# Mutating a minibinder against an anti-sigma F factor antagonist

A tyrosine is the lone aromatic residue in this mostly helical site on the anti-sigma F factor antagonist from Lachnospiraceae. Around it lie lysines and aliphatic side chains, with glycines and serines beyond.

Target sequence: MKTENKLEMISPMVKNSGATYRVKEHCLIVELKSDLDHHVSIQVKEHSDRIIQTENIRHVIFDFSNTSFMDSSGIGVIMGRYKQVKFTGGSLAVTGITPPVDRILKISGLYKIIQKYETIKEALNAF

Starting minibinder: NIEEVLQKLPFSDYFKRKLREGVPRFSEEEQAEVLNALLIYYYAFEVYEIVKEEGNISEEEEEEFKETFEEHKGEVERVVEELIRKNQ

Predicted complex (target, then binder):
């Protein structure tokens, strides 16, 4: 089992964003706190870019448990993170998907290249 | 922006011109609606390119993407035509 030190110092302290960030086992976990719209997508891109550049990140997980909406900006930020980790052989997963977000992920075709799991734990175990 | 995305998508020259002529009459919210529909279509193209590059795209998968593209194209056209009509 994973240890309790899975909570990395950078994730809980990111303030004034639509998401929190933590790193566990070379995986960047992005826990969305609100809808993934244009403003949140810019923040996620900026913060995740920095973390991926400075940490040894292989995989990304987006947790949608507190998110009921996503527009094309959200699709773009997910696609961008996918491309970054795919370059080094990594994967991108989504969890906590609600019906409205599920529909957007389906019509965008993203499910052809990313994986859906029920929980962050399941996603981590699958990597 | 709308123009950057529109140029990358396989719409007819007639449709592209019609949209370009209509956009100045759209509100900021309406322009955002158009851009959102265009970007969804554009990202579907990007997914298709990724899947093709990885190989093993089946005839069935090609057909699924073609259907998806036609649906997205139709949705963009529907949104744009409605907004043009509304703002005449």
């Amino acid at each position: 089992m994973k240890t309790e030190n899975k909570l990395e110092m950078i994730s809980p302290m990111v303030k004034n964003s639509g998401a929190t960030y933590r790193v566990k086992e070379h995986c960047l976990i992005v826990e969305l706190k609100s809808d993934l719209d244009h403003h949140v997508s810019i923040q996620v891109k900026e913060h995740s870019d920095r973390i991926i550049q400075t940490e040894n990140i292989r995989h990304v997980i987006f947790d949608f448990s507190n998110t009921s909406f996503m527009d094309s900006s959200g699709i773009g930020v997910i696609m961008g993170r996918y491309k970054q980790v795919k370059f080094t052989g990594g994967s991108l997963a989504v969890t906590g998907i609600t019906p409205p977000v599920d529909r957007i992920l389906k019509i965008s075709g993203l499910y052809k290249i990313i994986q859906k799991y029920e929980t962050i734990k399941e996603a981590l175990n699958a990597f | 922006n709308i123009e950057e995305v529109l140029q990358k998508l396989p719409f007819s020259d007639y449709f592209k011109r019609k949209l370009r002529e209509g956009v100045p009459r759209f509100s900021e919210e309406e322009q955002a609606e158009v851009l959102n529909a265009l970007l969804i279509y554009y990202y579907a193209f990007e997914v298709y390119e990724i899947v093709k590059e990885e190989g093993n795209i089946s005839e069935e998968e090609e057909e699924e993407f073609k259907e998806t593209f036609e649906e997205h194209k139709g949705e963009v056209e529907r949104v744009v035509e409605e907004l043009i009509r509304k703002n005449q």

All structures and binding changes here are computed predictions, not measurements. Helix 3 of the binder supplies most of the starting contacts, and helix 4 reaches the target's Ile107 and Lys112. Each mutant is built on and compared with the reference, the best design so far. Mutations always refer to the binder.

## Val47Met and Glu54Phe

Would Val47Met with Glu54Phe compromise the binder's hold? Yes, the predicted hold is far weaker.

Val47 rests against target Met79, Gly109 and Ile113, while Glu54 hydrogen-bonds to target Tyr82 and pairs with Lys86. Methionine may crowd the first spot, and phenylalanine cannot form either polar link. The mutant cannot be placed reliably, so the cause stays uncertain.

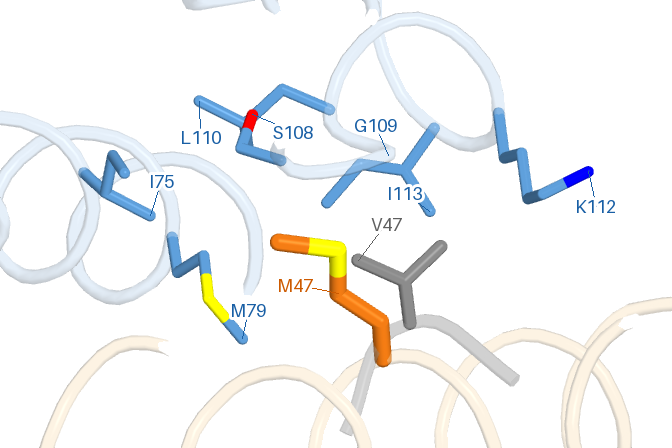
Val47Met near target Met79, Gly109 and Ile113, with the old side chain gray, the new one orange and target residues blue. The close-ups each come from a single predicted structure, whose polar contacts are dashed; the text counts only contacts that most of the models share.

## Glu54Asp and Glu64Asp

Could Glu54Asp with Glu64Asp cost the binder some grip? No, the modelled grip stays about the same.

Both acids become shorter. Asp64 keeps the salt bridge to target Lys112, but Asp54 loses target Tyr82 and only grazes Lys86, suggesting that those polar links contribute little. The reference stands.

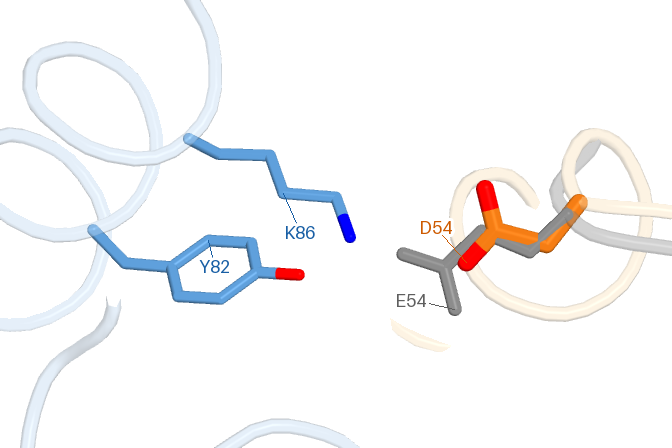
Glu54Asp beside target Tyr82 and Lys86.

## Leu39Asn and Glu54Asp

True or false: Leu39Asn with Glu54Asp sacrifices binding. False; predicted binding is roughly retained.

Like leucine, Asn39 lies against target Ser72, and its amide adds a hydrogen bond. Asp54 again gives up its links to target Tyr82 and Lys86. The changes may offset each other or both be minor, and neither is kept.

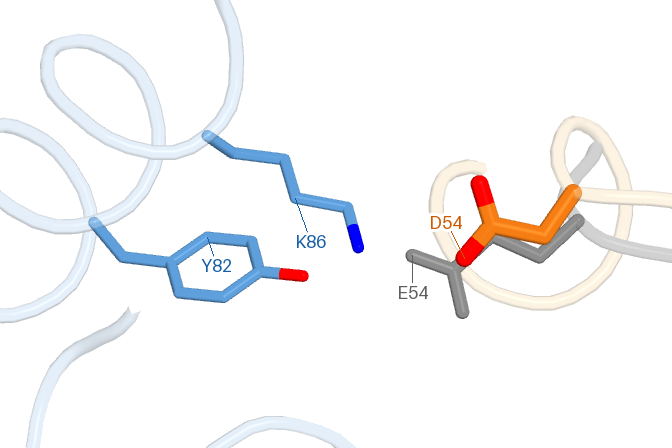
Glu54Asp with target Tyr82 and Lys86.

## Phe45Val and Val47Ser

Are Phe45Val and Val47Ser likely to hurt the interaction? No, they are predicted to help, and this mutant becomes the reference.

Ser47 gives up valine's contacts with target Met79 and Ile113, stays against Gly109 and hydrogen-bonds to the backbone of Ser108. Binder Ala44 now meets target Ser108, and binder Val51 meets target Lys112. A small hydroxyl plausibly lets the helix settle closer. Position 45 has no lasting target contact before or after, though an indirect contribution remains possible.

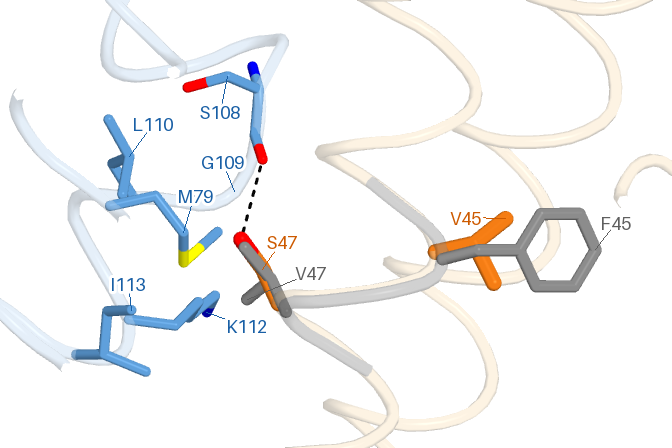
Val47Ser and Phe45Val, with target Met79, Ser108, Gly109 and Ile113.

## Leu39Ile and Tyr43Ile

Is complex formation favoured or disfavoured by Leu39Ile with Tyr43Ile? Strongly disfavoured, in the prediction.

Ile39 still touches target Ser72. Tyr43 covers target Ile75 and Gly76, whereas Ile43 leaves the glycine and contacts Ile75, Met79 and Leu110. A flat ring may suit the surface over a glycine better than a branched chain, although the two mutations cannot be separated.

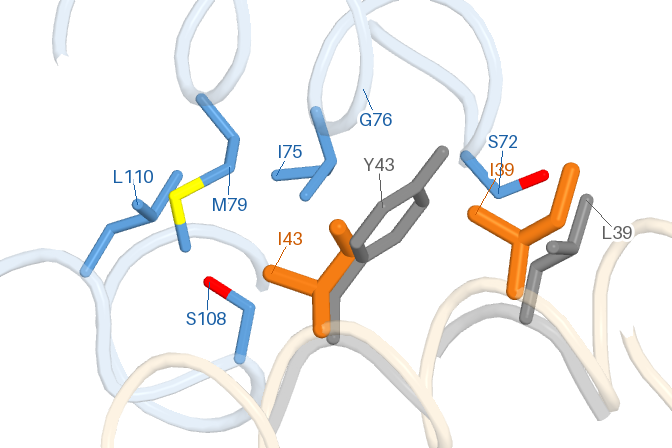
Tyr43Ile and Leu39Ile near target Ser72, Ile75, Gly76, Met79 and Leu110.

## Leu39Phe and Ile40Trp

Would Leu39Phe with Ile40Trp weaken the hold? Yes, the computed hold drops sharply.

Phe39 scarcely reaches target Ser72. Trp40 trades isoleucine's contact with target Ile107 for Asp71, Ser72, Ile75, Ile104 and Ser108, while binder Ala44 loses target Ser108. Despite its wider reach, the indole may prop the surfaces apart.

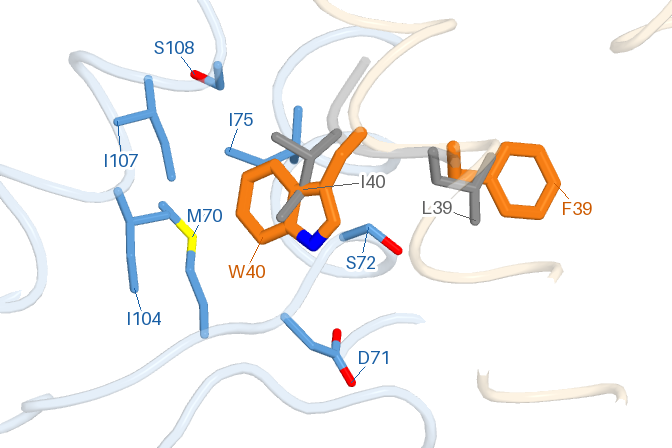
Ile40Trp and Leu39Phe among target Asp71, Ser72, Ile75, Ile104, Ile107 and Ser108.

## Ala44Val and Glu46Leu

Could Ala44Val with Glu46Leu loosen the grip? Yes, the predicted grip is much looser.

In the reference, Ala44 touches target Ser108 and Glu46 forms a salt bridge with target Lys83. Leucine removes that charge, and valine branches close to the helix backbone. Either could matter, but no dependable arrangement emerges to show how.

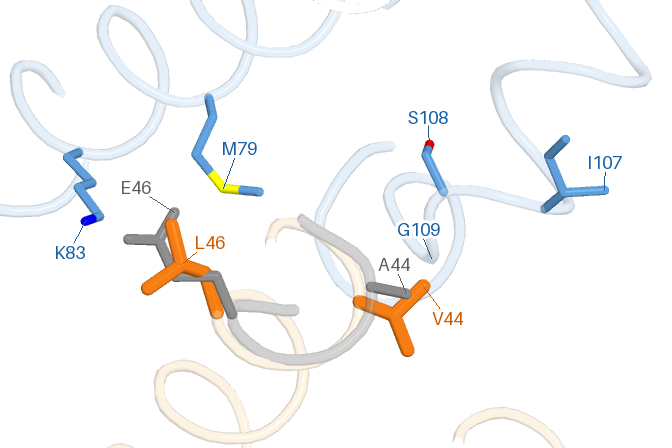
Ala44Val and Glu46Leu near target Lys83 and Ser108.

## Leu39Tyr and Phe65Tyr

True or false: Leu39Tyr with Phe65Tyr costs binding. True; predicted binding falls.

Tyr65 leans on target Lys112 as phenylalanine does, and binder Tyr43 gains target Met79. Tyr39, however, only brushes target Ser72. As with Phe39, a ring seems to fit there less well than leucine, though the new hydroxyl at 65 may also contribute.

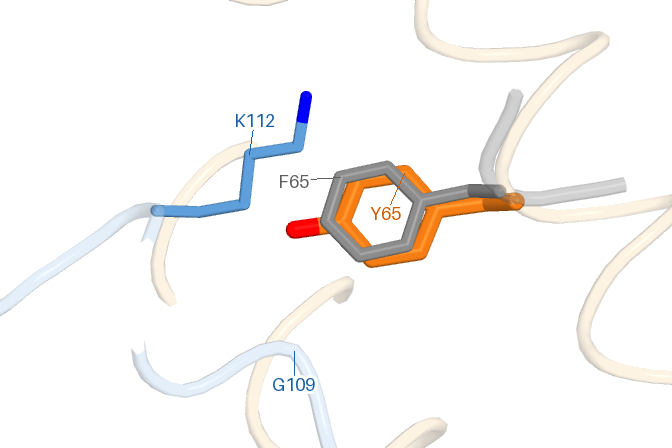
Phe65Tyr beside target Gly109 and Lys112.

## Ser47Ala and Ile50His

Are Ser47Ala and Ile50His likely to hurt the interaction? Yes, the prediction is far worse.

Ala47 lacks the hydroxyl that bonds to the backbone of target Ser108. His50 stays on target Tyr82 but exchanges Ile113 for Lys83, giving up a hydrophobic partner. Binder Ile40, Ala44 and Val51 also lose contacts, which suggests that the whole helix sits less snugly.

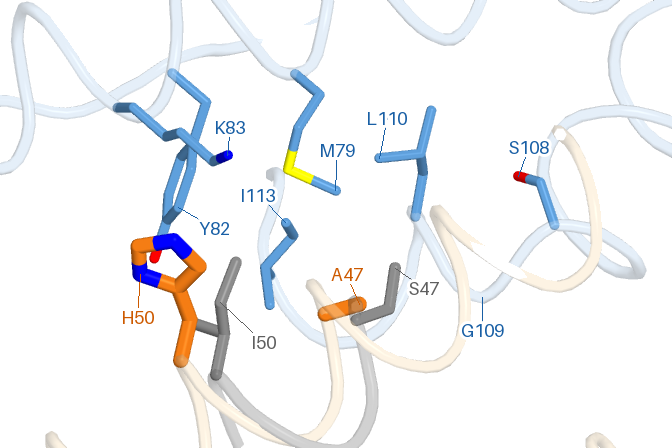
Ile50His and Ser47Ala with target Tyr82, Lys83, Ser108 and Ile113.

## Tyr43Asp and Glu46Ile

Do Tyr43Asp and Glu46Ile favour or disfavour the complex? They are predicted to disfavour it heavily.

The mutant has no trustworthy placement. Aspartate would put a charge where the ring covers target Ile75 and Gly76, and isoleucine cannot form the salt bridge to target Lys83. Both are plausible causes.

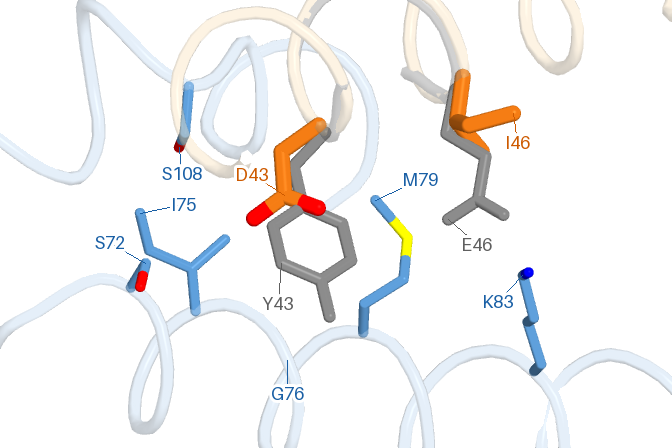
Tyr43Asp and Glu46Ile laid onto the reference's pose, near target Ile75, Gly76 and Lys83.

## Glu61Asp and Phe65Trp

Would Glu61Asp with Phe65Trp compromise the hold? Probably not; the modelled hold is about the same.

Asp61 loses only a marginal contact with target Lys112. Trp65 keeps the packing against that lysine and extends to target Gly109. There appears to be room for a larger ring, but the reference stands.

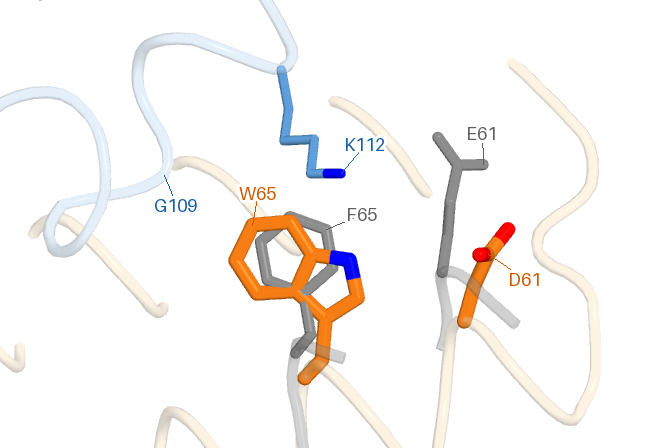
Phe65Trp and Glu61Asp beside target Gly109 and Lys112.

## Leu39Phe and Glu64Lys

Could Leu39Phe with Glu64Lys cost some grip? Yes, the predicted grip loosens.

Phe39 again makes only glancing contact with target Ser72. Lys64 replaces the salt bridge to target Lys112 with a like charge and finds no stable partner. Either change could account for the loss.

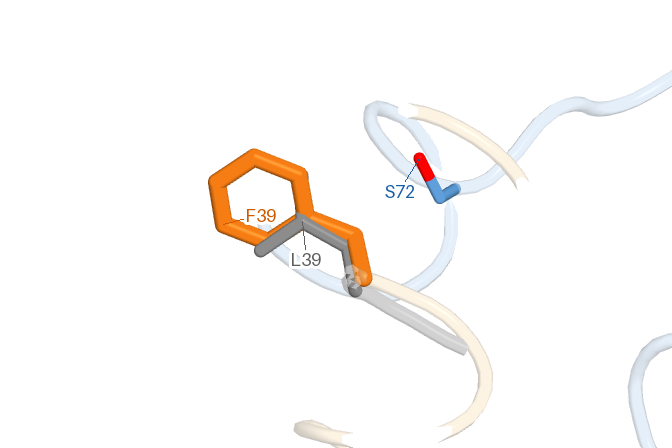
Leu39Phe next to target Ser72.

## Tyr43Lys and Ile50Tyr

True or false: Tyr43Lys with Ile50Tyr gives up binding. True; predicted binding falls steeply.

Lysine would bring a charge onto target Ile75 and Gly76, and tyrosine may be too bulky for isoleucine's place against target Tyr82 and Ile113. These are inferences from the reference, since the mutant's position is unresolved.

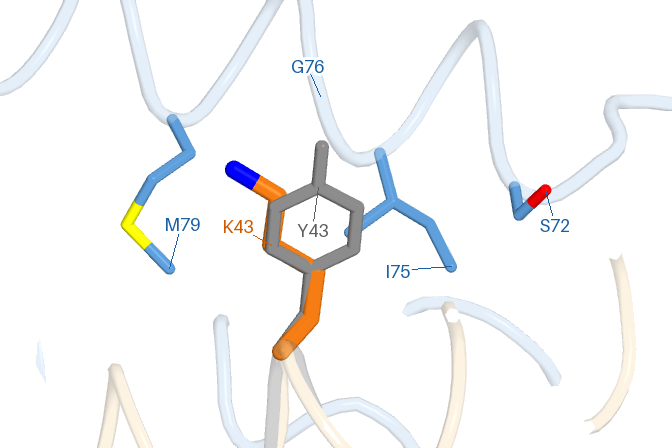
Tyr43Lys laid onto the reference's pose, near target Ser72, Ile75, Gly76 and Met79.

## Leu39Glu and Phe65Leu

Are Leu39Glu and Phe65Leu likely to hurt the interaction? Yes, it is predicted to weaken.

Glu39 keeps contact with target Ser72 and adds a hydrogen bond. Leu65 still touches target Lys112, but binder Glu64 loses its salt bridge to that lysine. An aromatic ring at 65 may help hold the lysine in place, though the new charge at 39 could also be costly.

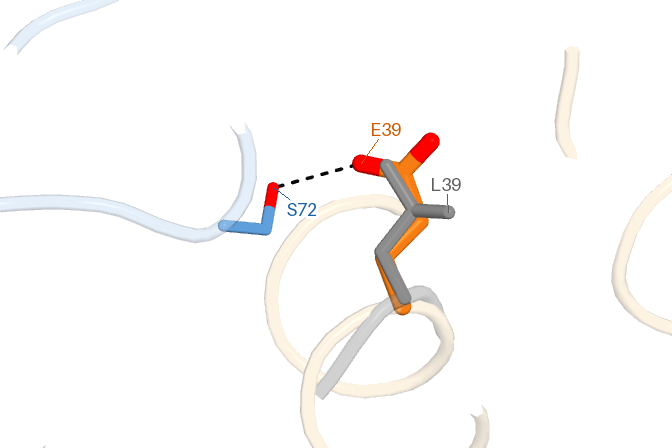
Leu39Glu next to target Ser72.

## Ser47Asp and Ile50Val

Is complex formation favoured by Ser47Asp with Ile50Val? No, it is strongly disfavoured in the prediction.

Aspartate would press a charge against the target backbone at Ser108 and Gly109, where serine hydrogen-bonds. Valine offers less surface than isoleucine to target Tyr82 and Ile113. Without a reliable structure, neither explanation can be checked.

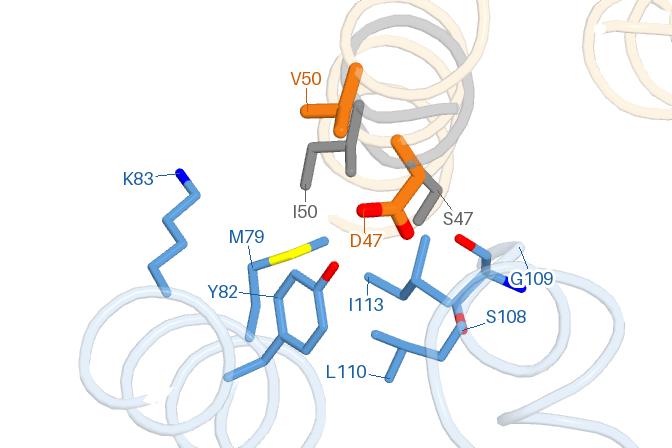
Ser47Asp and Ile50Val laid onto the reference's pose, near target Tyr82, Ser108, Gly109 and Ile113.

## Tyr42Arg and Ala44His

Would Tyr42Arg with Ala44His compromise the hold? No, the predicted hold tightens, and this mutant becomes the reference.

His44 keeps alanine's contact with target Ser108 and adds a hydrogen bond to the backbone of Ile107. Binder Ile40 shifts from target Ile107 to Ile75 and Ser108, binder Tyr43 gains target Ser72, and binder Ile50 leaves target Tyr82. The new bond is a plausible source of the gain, but Arg42, which like the tyrosine has no lasting target contact, could act indirectly.

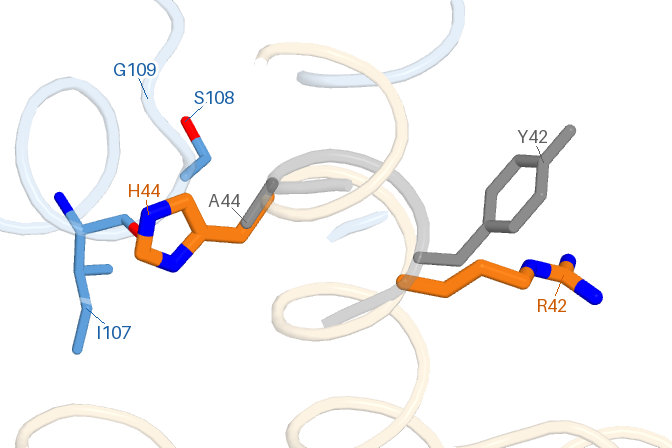
Ala44His and Tyr42Arg, with target Ile107, Ser108 and Gly109.

## His72Asn and Glu81Asp

Could His72Asn with Glu81Asp cost some grip? Yes, the computed grip slackens.

Asn72 preserves the hydrogen bond to the backbone of target Ile107 but loses histidine's packing against that residue, even as binder Ile40 regains contact with it. Position 81 stays out of steady contact. The ring therefore seems to offer more than a hydrogen bond alone.

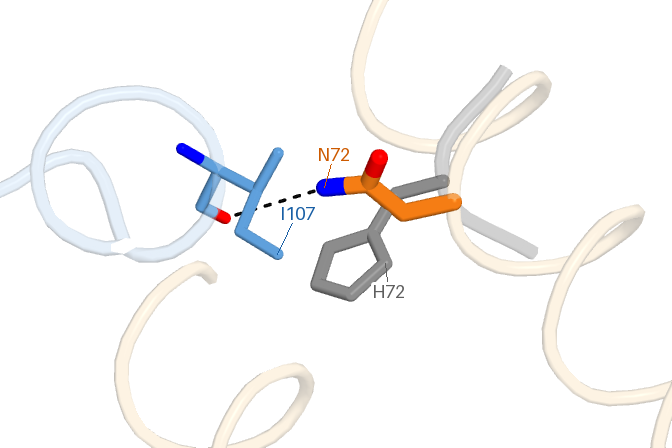
His72Asn beside target Ile107.

## What this target wants from a binder

The best design carries Tyr42Arg, Ala44His, Phe45Val and Val47Ser. Its modelled interface is confident, and it is predicted to bind better than the start.

Final sequence: NIEEVLQKLPFSDYFKRKLREGVPRFSEEEQAEVLNALLIYRYHVESYEIVKEEGNISEEEEEEFKETFEEHKGEVERVVEELIRKNQ

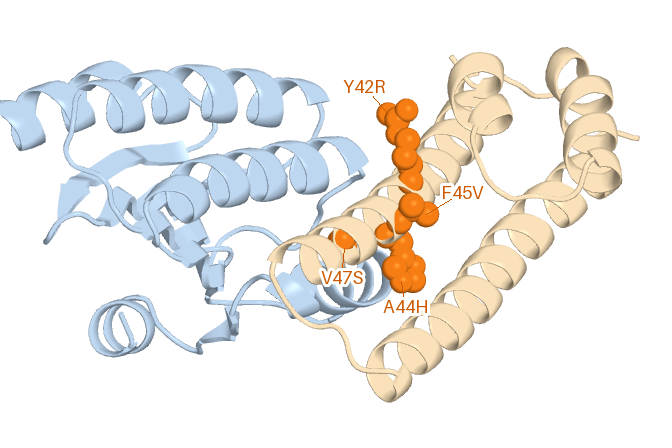
The final complex, with the target pale blue, the binder pale orange and side chains that differ from the start as orange spheres.

Because mutations come in pairs, preferences at single positions remain inferences. The predictions favour hydrogen bonds to the target backbone at Ile107 and Ser108, made by a small serine at binder position 47 and by histidines at 44 and 72, whose rings also pack there. Alongside these, they favour Tyr43 over target Ile75, Gly76 and Met79, with medium-sized aliphatic side chains at 40 and 50.

Around this core, binder Asn36 hydrogen-bonds to target Ser72, and acids at 46, 64 and 75 pair with target Lys83, Lys112 and Arg103, respectively; positions 36 and 75 are untested. Leucine or asparagine appears acceptable at 39, phenylalanine or tryptophan at 65, and either acid at 54 and 64.

The predictions argue against rings at 39, extra bulk at 40, a charge or a long side chain at 47, replacing Tyr43 or Ile50, and removing the negative charge at 46 or 64.